Mutations in a minibinder against copper resistance protein CopC

The target is copper resistance protein CopC from Neptunomonas.

Target sequence: MKILKRLMVVGLLTSSASVLAHSDMMHTVPKDGAMLMEPVDHIELNFGDPVRLVKFSVINSKNEPVETDFAIGSESKANFSISLPALGSDQYQVKWMIVGGDGHKMTGSFGFMQH

Starting binder sequence: QPNPDDEFSELNMNPEQLEVYIEINVNAFMAAIRRLTGASPAFLRRLRRAYRRELRRYLRRQQRLARAARAAQ

Here is the predicted structure of the unmutated complex.
């Protein structure tokens, strides 16, 4: 018990700092800053390593959420595709959070415009 | 570390998100302990159960404290 408590204290002290993972992200669809004339019907997130996607949200220019089919999967993946409902003409912001296999969490965001 | 005002802080995770975060951190911790100590499988199983329990208890306590602090403002 005593050694278990010492090891647990060490584990608790190793919490990760949030790091923007843009350098490790292979790409998004839509690309950040894209202006789309065709209907956007899904979001793709592509990472350099398998990760767990634990948060995902899309908001419009009024900070109103867009409903998506996002659910936390049971496996680590490098590639994610999340379906979108029909979007109105607006500016949208996508926000995401992953947890890497080492326990580090990373966050990021990108925007696109739907005409 | 944990920032209760950060939307993406572990203090603002829902239960499903929190359990994924715990699972991954327990796995990473146990891999390090196995490598550093060479402990027996039986000890490692006991440690894993104890660590998971204590980490969850710690994180849920921190969530409650953060909510209470915000409510008092």
């Amino acid at each position: 018990m005593k050694i278990l408590k010492r090891l647990m204290v060490v584990g608790l002290l190793t919490s990760s700092a949030s790091v923007l993972a843009h350098s490790d992200m292979m790409h998004t669809v839509p690309k950040d800053g894209a202006m789309l004339m065709e209907p956007v019907d899904h979001i793709e997130l592509n990472f350099g390593d398998p990760v767990r996607l634990v948060k995902f949200s899309v908001i419009n220019s009024k900070n109103e959420p867009v409903e998506t089919d996002f659910a936390i999967g049971s496996e680590s993946k490098a590639n994610f595709s999340i379906s979108l409902p029909a979007l109105g003409s607006d500016q949208y912001q996508v926000k995401w959070m992953i947890v890497g296999g080492d326990g580090h969490k990373m966050t990021g965001s990108f925007g696109f415009m739907q005409h | 570390q944990p920032n209760p005002d950060d939307e993406f802080s572990e203090l603002n995770m829902n239960p499903e998100q929190l359990e994924v975060y715990i699972e991954i951190n327990v796995n990473a911790f146990m891999a390090a302990i196995r490598r550093l100590t060479g402990a027996s499988p039986a000890f490692l199983r006991r440690l894993r159960r104890a660590y998971r329990r204590e980490l969850r208890r710690y994180l849920r306590r921190q969530q409650r404290l953060a909510r209470a602090a915000r409510a008092a403002q």

All structures and effects on binding here come from a predictive model, so they are presumably sensible estimates, but none is a measurement.

The first step makes L47F in helix 3 of the binder. The starting design has no reliable placement on the target, so Leu47 has no assignable partners. The mutation is predicted to be neutral. The larger aromatic side chain leaves the placement just as uncertain, and the starting design remains the reference, the design on which the next mutations are made and against which they are judged.

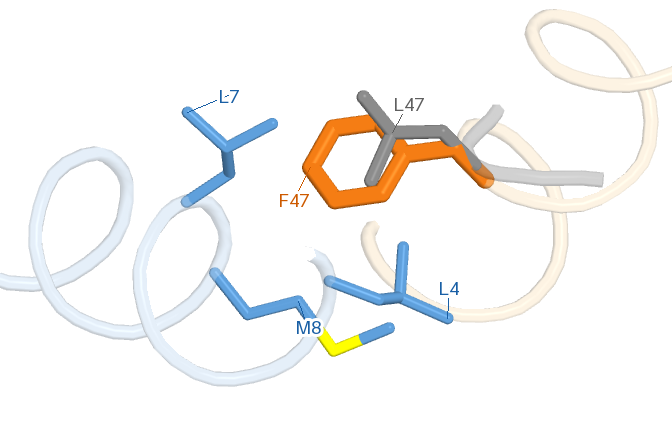
L47F near target Leu4, Leu7 and Met8, with the old side chain in gray, the new one in orange and target residues in blue. These views use one predicted model apiece and draw its polar contacts as dashes; the text counts only contacts that most of the models share.

Step 2 combines E16Q, Q17E and A28V in helix 2, where the original residues likewise have no defined contacts. Together they are predicted to be neutral. Shifting a negative charge along by one position and enlarging the alanine does not settle the binder on the target, and the mutations are dropped.

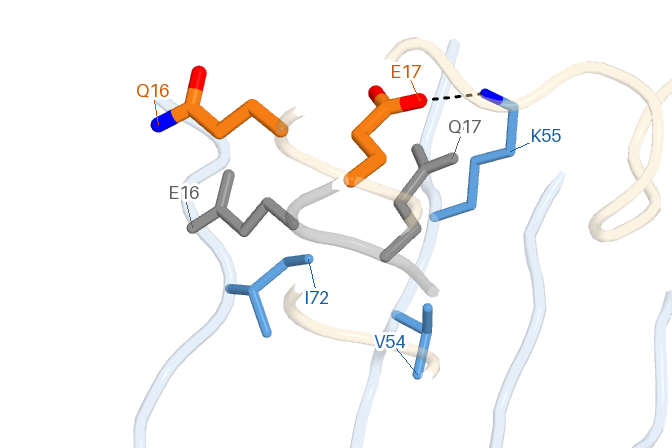
Q17E and E16Q with target Val54, Lys55 and Ile72.

Step 3 pairs Q17E with I24V, both in helix 2 of the still unplaced starting design. The modelled interface improves, and this variant becomes the reference. Binder Glu17 now lies against target Val54, Lys55 and Ile72 and forms a salt bridge with the lysine, while binder Val24 meets target Val99. A charge pair and a compact hydrophobic contact plausibly help to locate the helix. Neither mutation is tested alone, however, and Q17E was not enough in the previous combination.

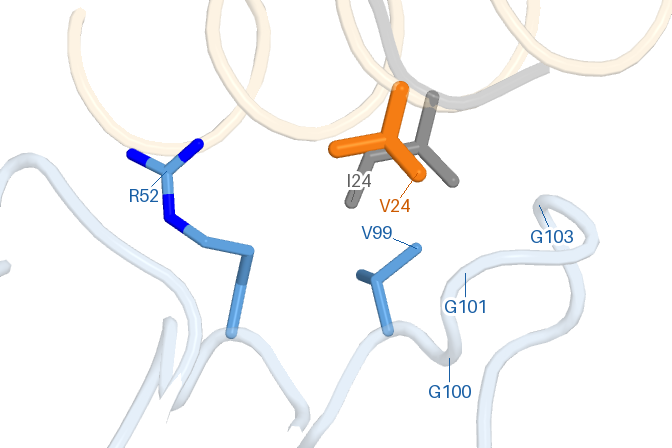
I24V with target Arg52, Val99, Gly100, Gly101 and Gly103.

Step 4 makes the single mutation N25Q in helix 2. Binder Asn25 rests against target Gly103 and hydrogen bonds to its backbone. The change is predicted to be beneficial and is carried forward. Gln25 makes the same contacts, so these alone do not explain the gain. Its extra methylene may let the amide reach the target backbone with less strain.

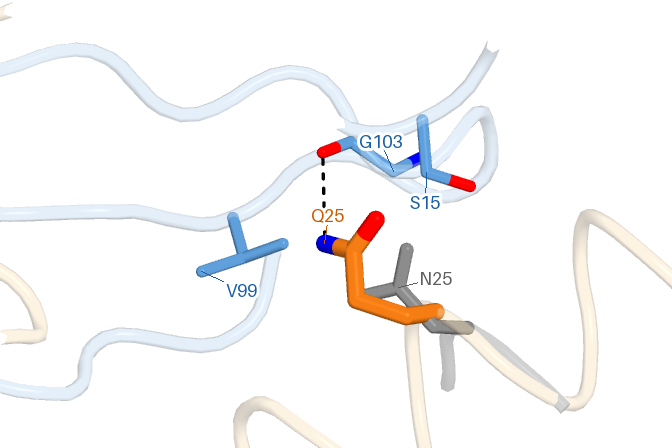
N25Q with target Ser15, Val99 and Gly103.

Step 5 brings in L11T, Y21W and I33M. Binder Leu11, in the loop before helix 2, has no consistent partner; within that helix, Tyr21 contacts target Val99 and Ile33 grazes target Leu7. The modelled interface improves, and all three mutations enter the reference.

Binder Trp21 reaches target Lys105 as well as Val99, while Thr11 and Met33 engage the target no more than their predecessors did. Elsewhere, binder Asn12 gains a backbone hydrogen bond to target Lys55, and binder Val24 and Leu55 lose contact with target Arg52 and Leu12, respectively. The broader indole ring, able to cover both a valine and the aliphatic part of a lysine, is a plausible contributor, though its effect is not isolated.

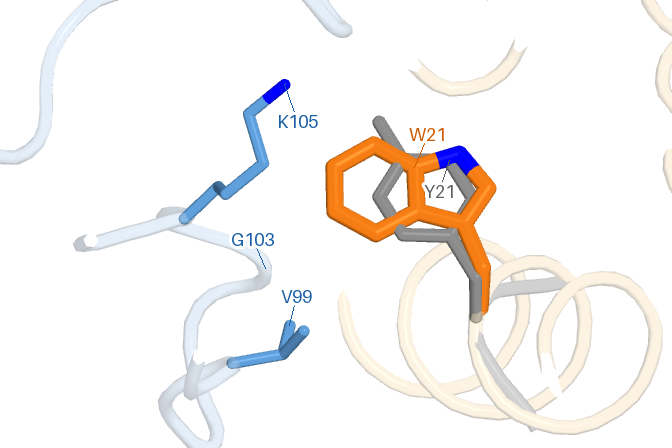
Y21W with target Val99, Gly103 and Lys105.

Step 6 applies E10V, M13L and A28V. In the binder loop, Glu10 forms a salt bridge with target Lys105 and Met13 touches target Met97; in helix 2, Ala28 sits against target Asp102. The set is predicted to be beneficial and becomes the reference.

Binder Leu13 contacts both Lys55 and Met97 of the target, and Val28 stays on target Asp102. Binder Val10 only brushes target Lys105, so that salt bridge is gone, as is the backbone hydrogen bond from binder Asn12. Better nonpolar packing may outweigh these polar losses, but the credit cannot be divided among the mutations.

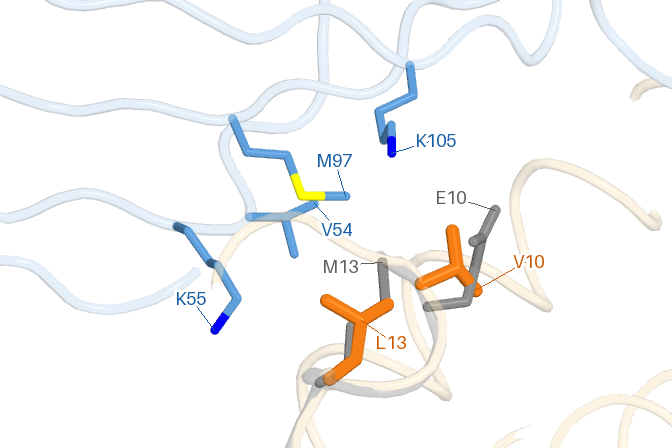
M13L and E10V with target Val54, Lys55, Met97 and Lys105.

Step 7 restores three starting residues through V10E, Q25N and M33I. In the reference, binder Val10 lightly touches target Lys105, Gln25 hydrogen bonds to the backbone of target Gly103, and Met33 now lies against target Leu7. The modelled interface deteriorates sharply, and the reference stands.

Binder Glu10 recovers its salt bridge, but Asn25 loses the hydrogen bond, and both it and Ile33 keep only marginal contact. Binder Glu7 and Asn12 gain backbone hydrogen bonds to target Lys55, whereas binder Phe8 loses one to target Lys105 and Leu13 leaves target Met97. The restored charge pair apparently cannot offset a poorer fit along the rest of the interface.

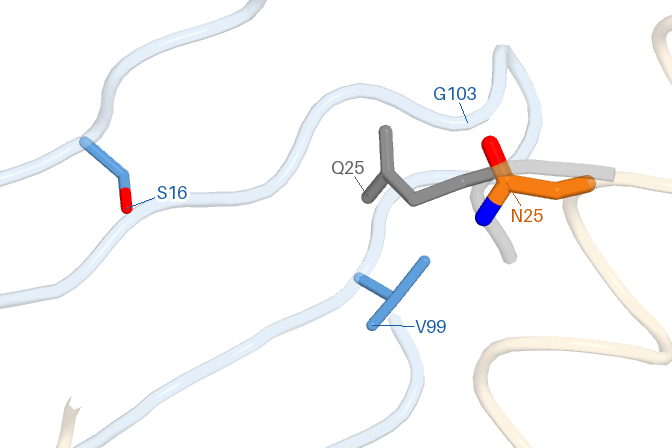
Q25N with target Ser16, Val99 and Gly103.

In step 8, Q25N and M33I are joined by G38D. Binder Gln25 and Met33 engage target Gly103 and Leu7, while Gly38, in the loop between helices 2 and 3, has no lasting contact. This combination is predicted to be strongly deleterious and is discarded. The binder no longer has a dependable position on the target. The shorter amide at position 25 may be partly responsible, and replacing a flexible glycine could also strain the turn.

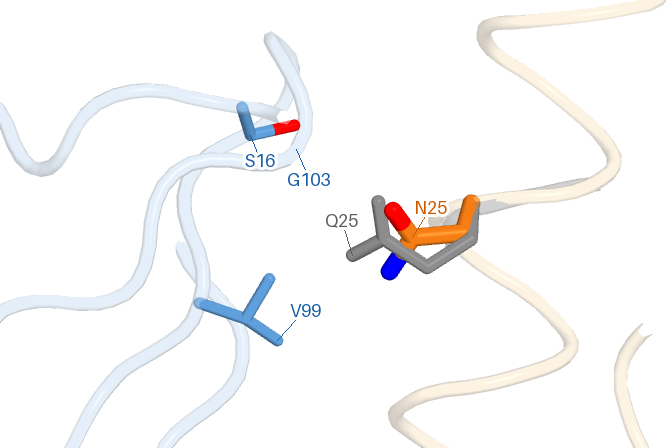
Q25N, with the variant overlaid on the reference pose, beside target Ser16, Val99 and Gly103.

Step 9 couples Q25N with F43Y. Binder Gln25 bonds to the target backbone at Gly103, and Phe43, in helix 3, nestles against target Ile3, Leu4 and Leu7. The modelled interface deteriorates greatly, leaving no clear binding arrangement, and neither mutation is kept. A tyrosine hydroxyl may be poorly accommodated among these aliphatic side chains. Q25N is also suspect, since step 4 favors glutamine over asparagine in isolation.

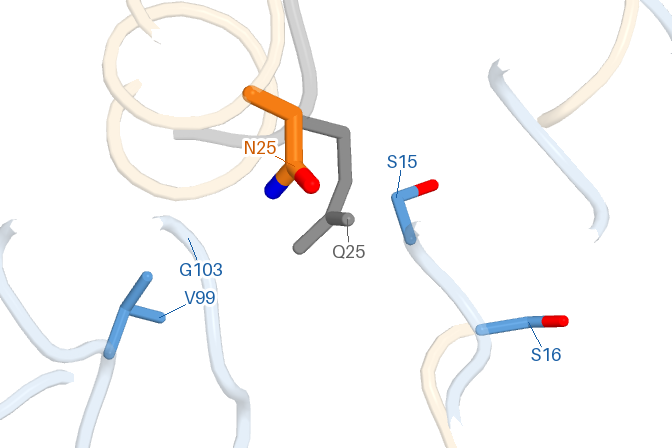
Q25N with target Ser15, Ser16, Val99 and Gly103.

Step 10 introduces E17F and V20G in helix 2. Binder Glu17 contacts target Val54 and Ile72 and pairs with Lys55, while binder Val20 leans on target Arg52. The pair is predicted to be strongly deleterious and is set aside. No new contacts can be assigned with confidence. Phenylalanine cannot form the salt bridge, and glycine both removes a packing side chain and tends to destabilize helices, so either could account for the loss.

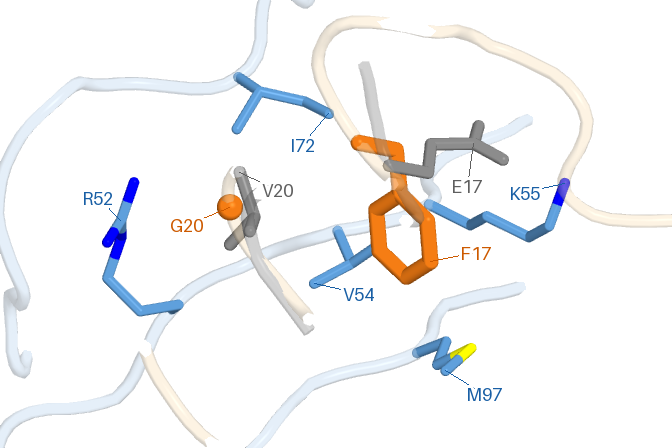
E17F and V20G, overlaid on the reference pose, with target Arg52, Val54, Lys55 and Ile72.

Step 11 tests V20Q alone, replacing the binder valine that rests on target Arg52. The modelled interface deteriorates markedly, so Val20 stays. Binder Gln20 nevertheless hydrogen bonds to target Arg52 and touches Ile72, and binder Val24 gains contact with the same arginine. These contacts do not explain the result. One possibility is that a flexible polar side chain costs more to order and desolvate than its hydrogen bond returns.

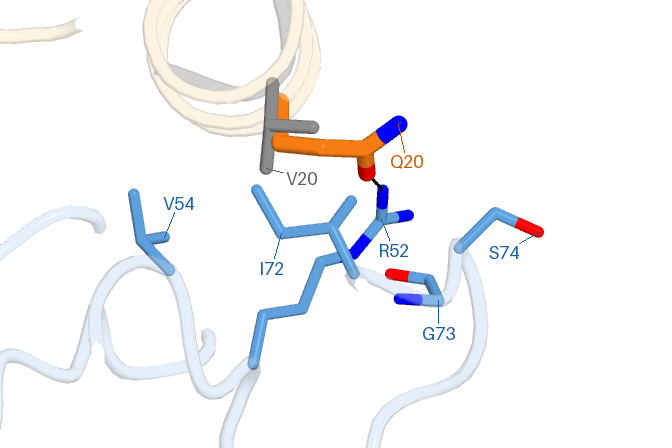
V20Q with target Arg52, Val54 and Ile72.

Step 12 spreads E16V, V28H and T37I along helix 2, where the old residues contact target Ile72, Asp102 and Leu7, respectively. The combination is predicted to be highly deleterious and is not retained. Binder Val16 hardly reaches target Ile72, and Ile37 has no stable partner. Binder His28 stays on target Asp102 and adds a hydrogen bond to its backbone, while binder Ala50 picks up target Leu4. Weaker packing at both ends of helix 2 may outweigh these additions.

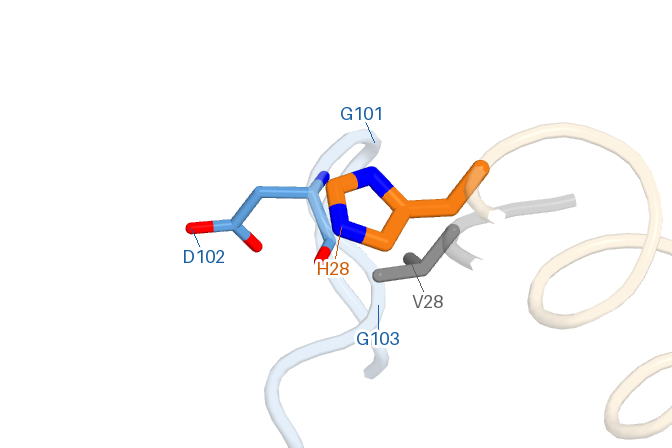
V28H with target Gly101, Asp102 and Gly103.

Step 13 makes L13F, E16Q and L65R. Binder Leu13 contacts target Lys55 and Met97, Glu16 lies on target Ile72, and Leu65 in helix 3 has no regular partner. The outcome is predicted to be neutral, leaving the reference unchanged. Binder Phe13 and Gln16 keep the same partners, and Arg65 stays out of the interface. This suggests that position 13 accepts a larger hydrophobic residue and that side chain length matters more than charge at position 16.

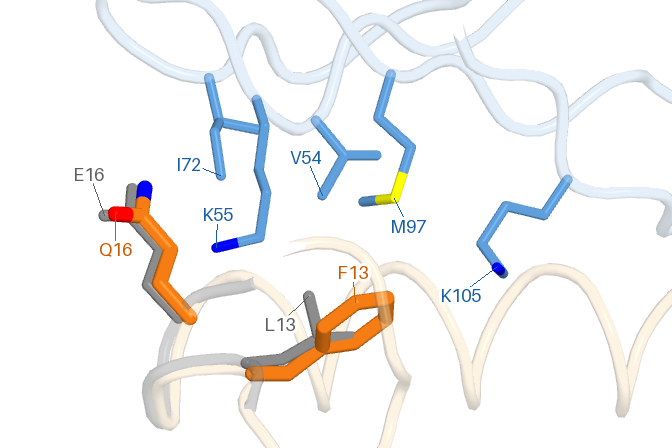
L13F and E16Q with target Val54, Lys55, Ile72 and Met97.

Step 14 combines E17M, Q25Y and L47V. Binder Glu17 supplies the salt bridge to target Lys55, Gln25 the hydrogen bond to target Gly103, and Leu47 packing against target Leu4 and Leu7. The modelled interface deteriorates severely, and the variant, which cannot be placed reliably, is dropped. Each mutation has a possible cost: methionine lacks the charge, tyrosine replaces the amide with a bulky ring, and valine has less reach toward the target helix.

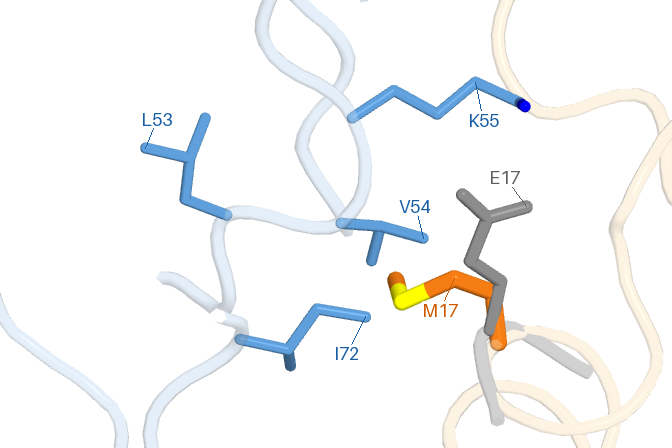
E17M, overlaid on the reference pose, with target Leu53, Val54, Lys55 and Ile72.

Step 15 consists of S9W, E17Q and V20E. Binder Ser9, in the loop after helix 1, skims target Lys105; Glu17 pairs with target Lys55; and Val20 contacts target Arg52. These mutations are predicted to be strongly deleterious and are not adopted. The binding geometry becomes uncertain. A glutamate near target Arg52 apparently does not make up for neutralizing binder position 17, although the large tryptophan could also disturb the loop.

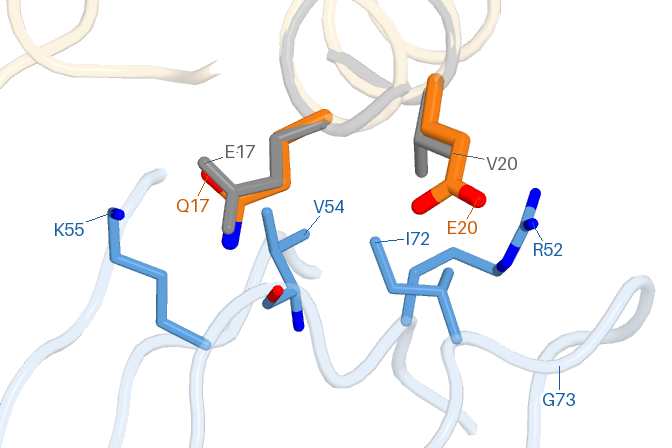
E17Q and V20E, overlaid on the reference pose, with target Arg52, Val54, Lys55 and Ile72.

Step 16 makes P4W, E17M and M33S. Binder Pro4 in helix 1 has no persistent contact, Glu17 sits against target Val54, Lys55 and Ile72, and Met33 covers target Leu7. The modelled interface deteriorates steeply, with no well-defined complex, and the reference is kept. Losing the salt bridge and shrinking a hydrophobic side chain are likely causes, though an effect of P4W cannot be excluded.

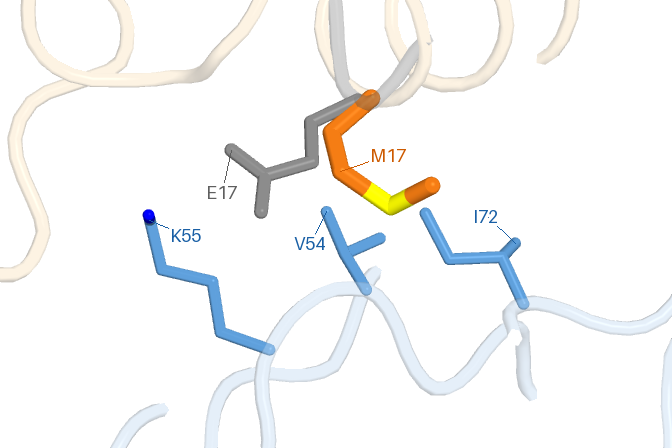
E17M, overlaid on the reference pose, with target Val54, Lys55 and Ile72.

The best design overall is the reference established in step 6, whose modelled interface is confident and far better than that of the start. It carries E10V, L11T, M13L, Q17E, Y21W, I24V, N25Q, A28V and I33M.

Final binder sequence: QPNPDDEFSVTNLNPEELEVWIEVQVNVFMAAMRRLTGASPAFLRRLRRAYRRELRRYLRRQQRLARAARAAQ

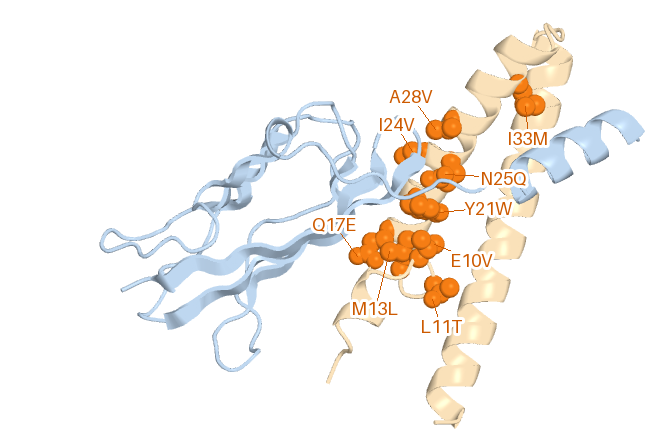
The whole final complex, with the target in pale blue, the binder in pale orange and side chains that differ from the start as orange spheres.

The predictions favor a binder that covers both the target's strands and its hydrophobic N-terminal helix. On the strands, binder Phe8 lies across target Lys95, Trp96, Met97 and Thr107, and binder Trp21 spans target Met97, Val99 and Lys105. Around these aromatics, the favored binder has leucine or phenylalanine at 13, glutamate or glutamine at 16, and compact valines at 20, 24 and 28. Its main polar anchors are Glu17, facing target Lys55, and Gln25, reaching the backbone of target Gly103. Of these preferences, only Gln25 and Val20 are backed by single mutations.

Against the target helix, the predictions favor a largely nonpolar surface. Binder Phe29, Met33, Thr37, Phe43 and Leu47 surround target Leu7, while binder Ala50, Tyr51, Glu54 and Leu55 cover target Met8 and Leu12, with the tyrosine hydrogen bonding to the backbone of target Gly11. For predicted binding, the changes to avoid are removing the charge at binder position 17, shortening the amide at 25, putting glycine or a polar residue at 20 and, more tentatively, making the side chains around target Leu7 smaller or more polar. An added hydrogen bond or salt bridge does not by itself make a better modelled interface.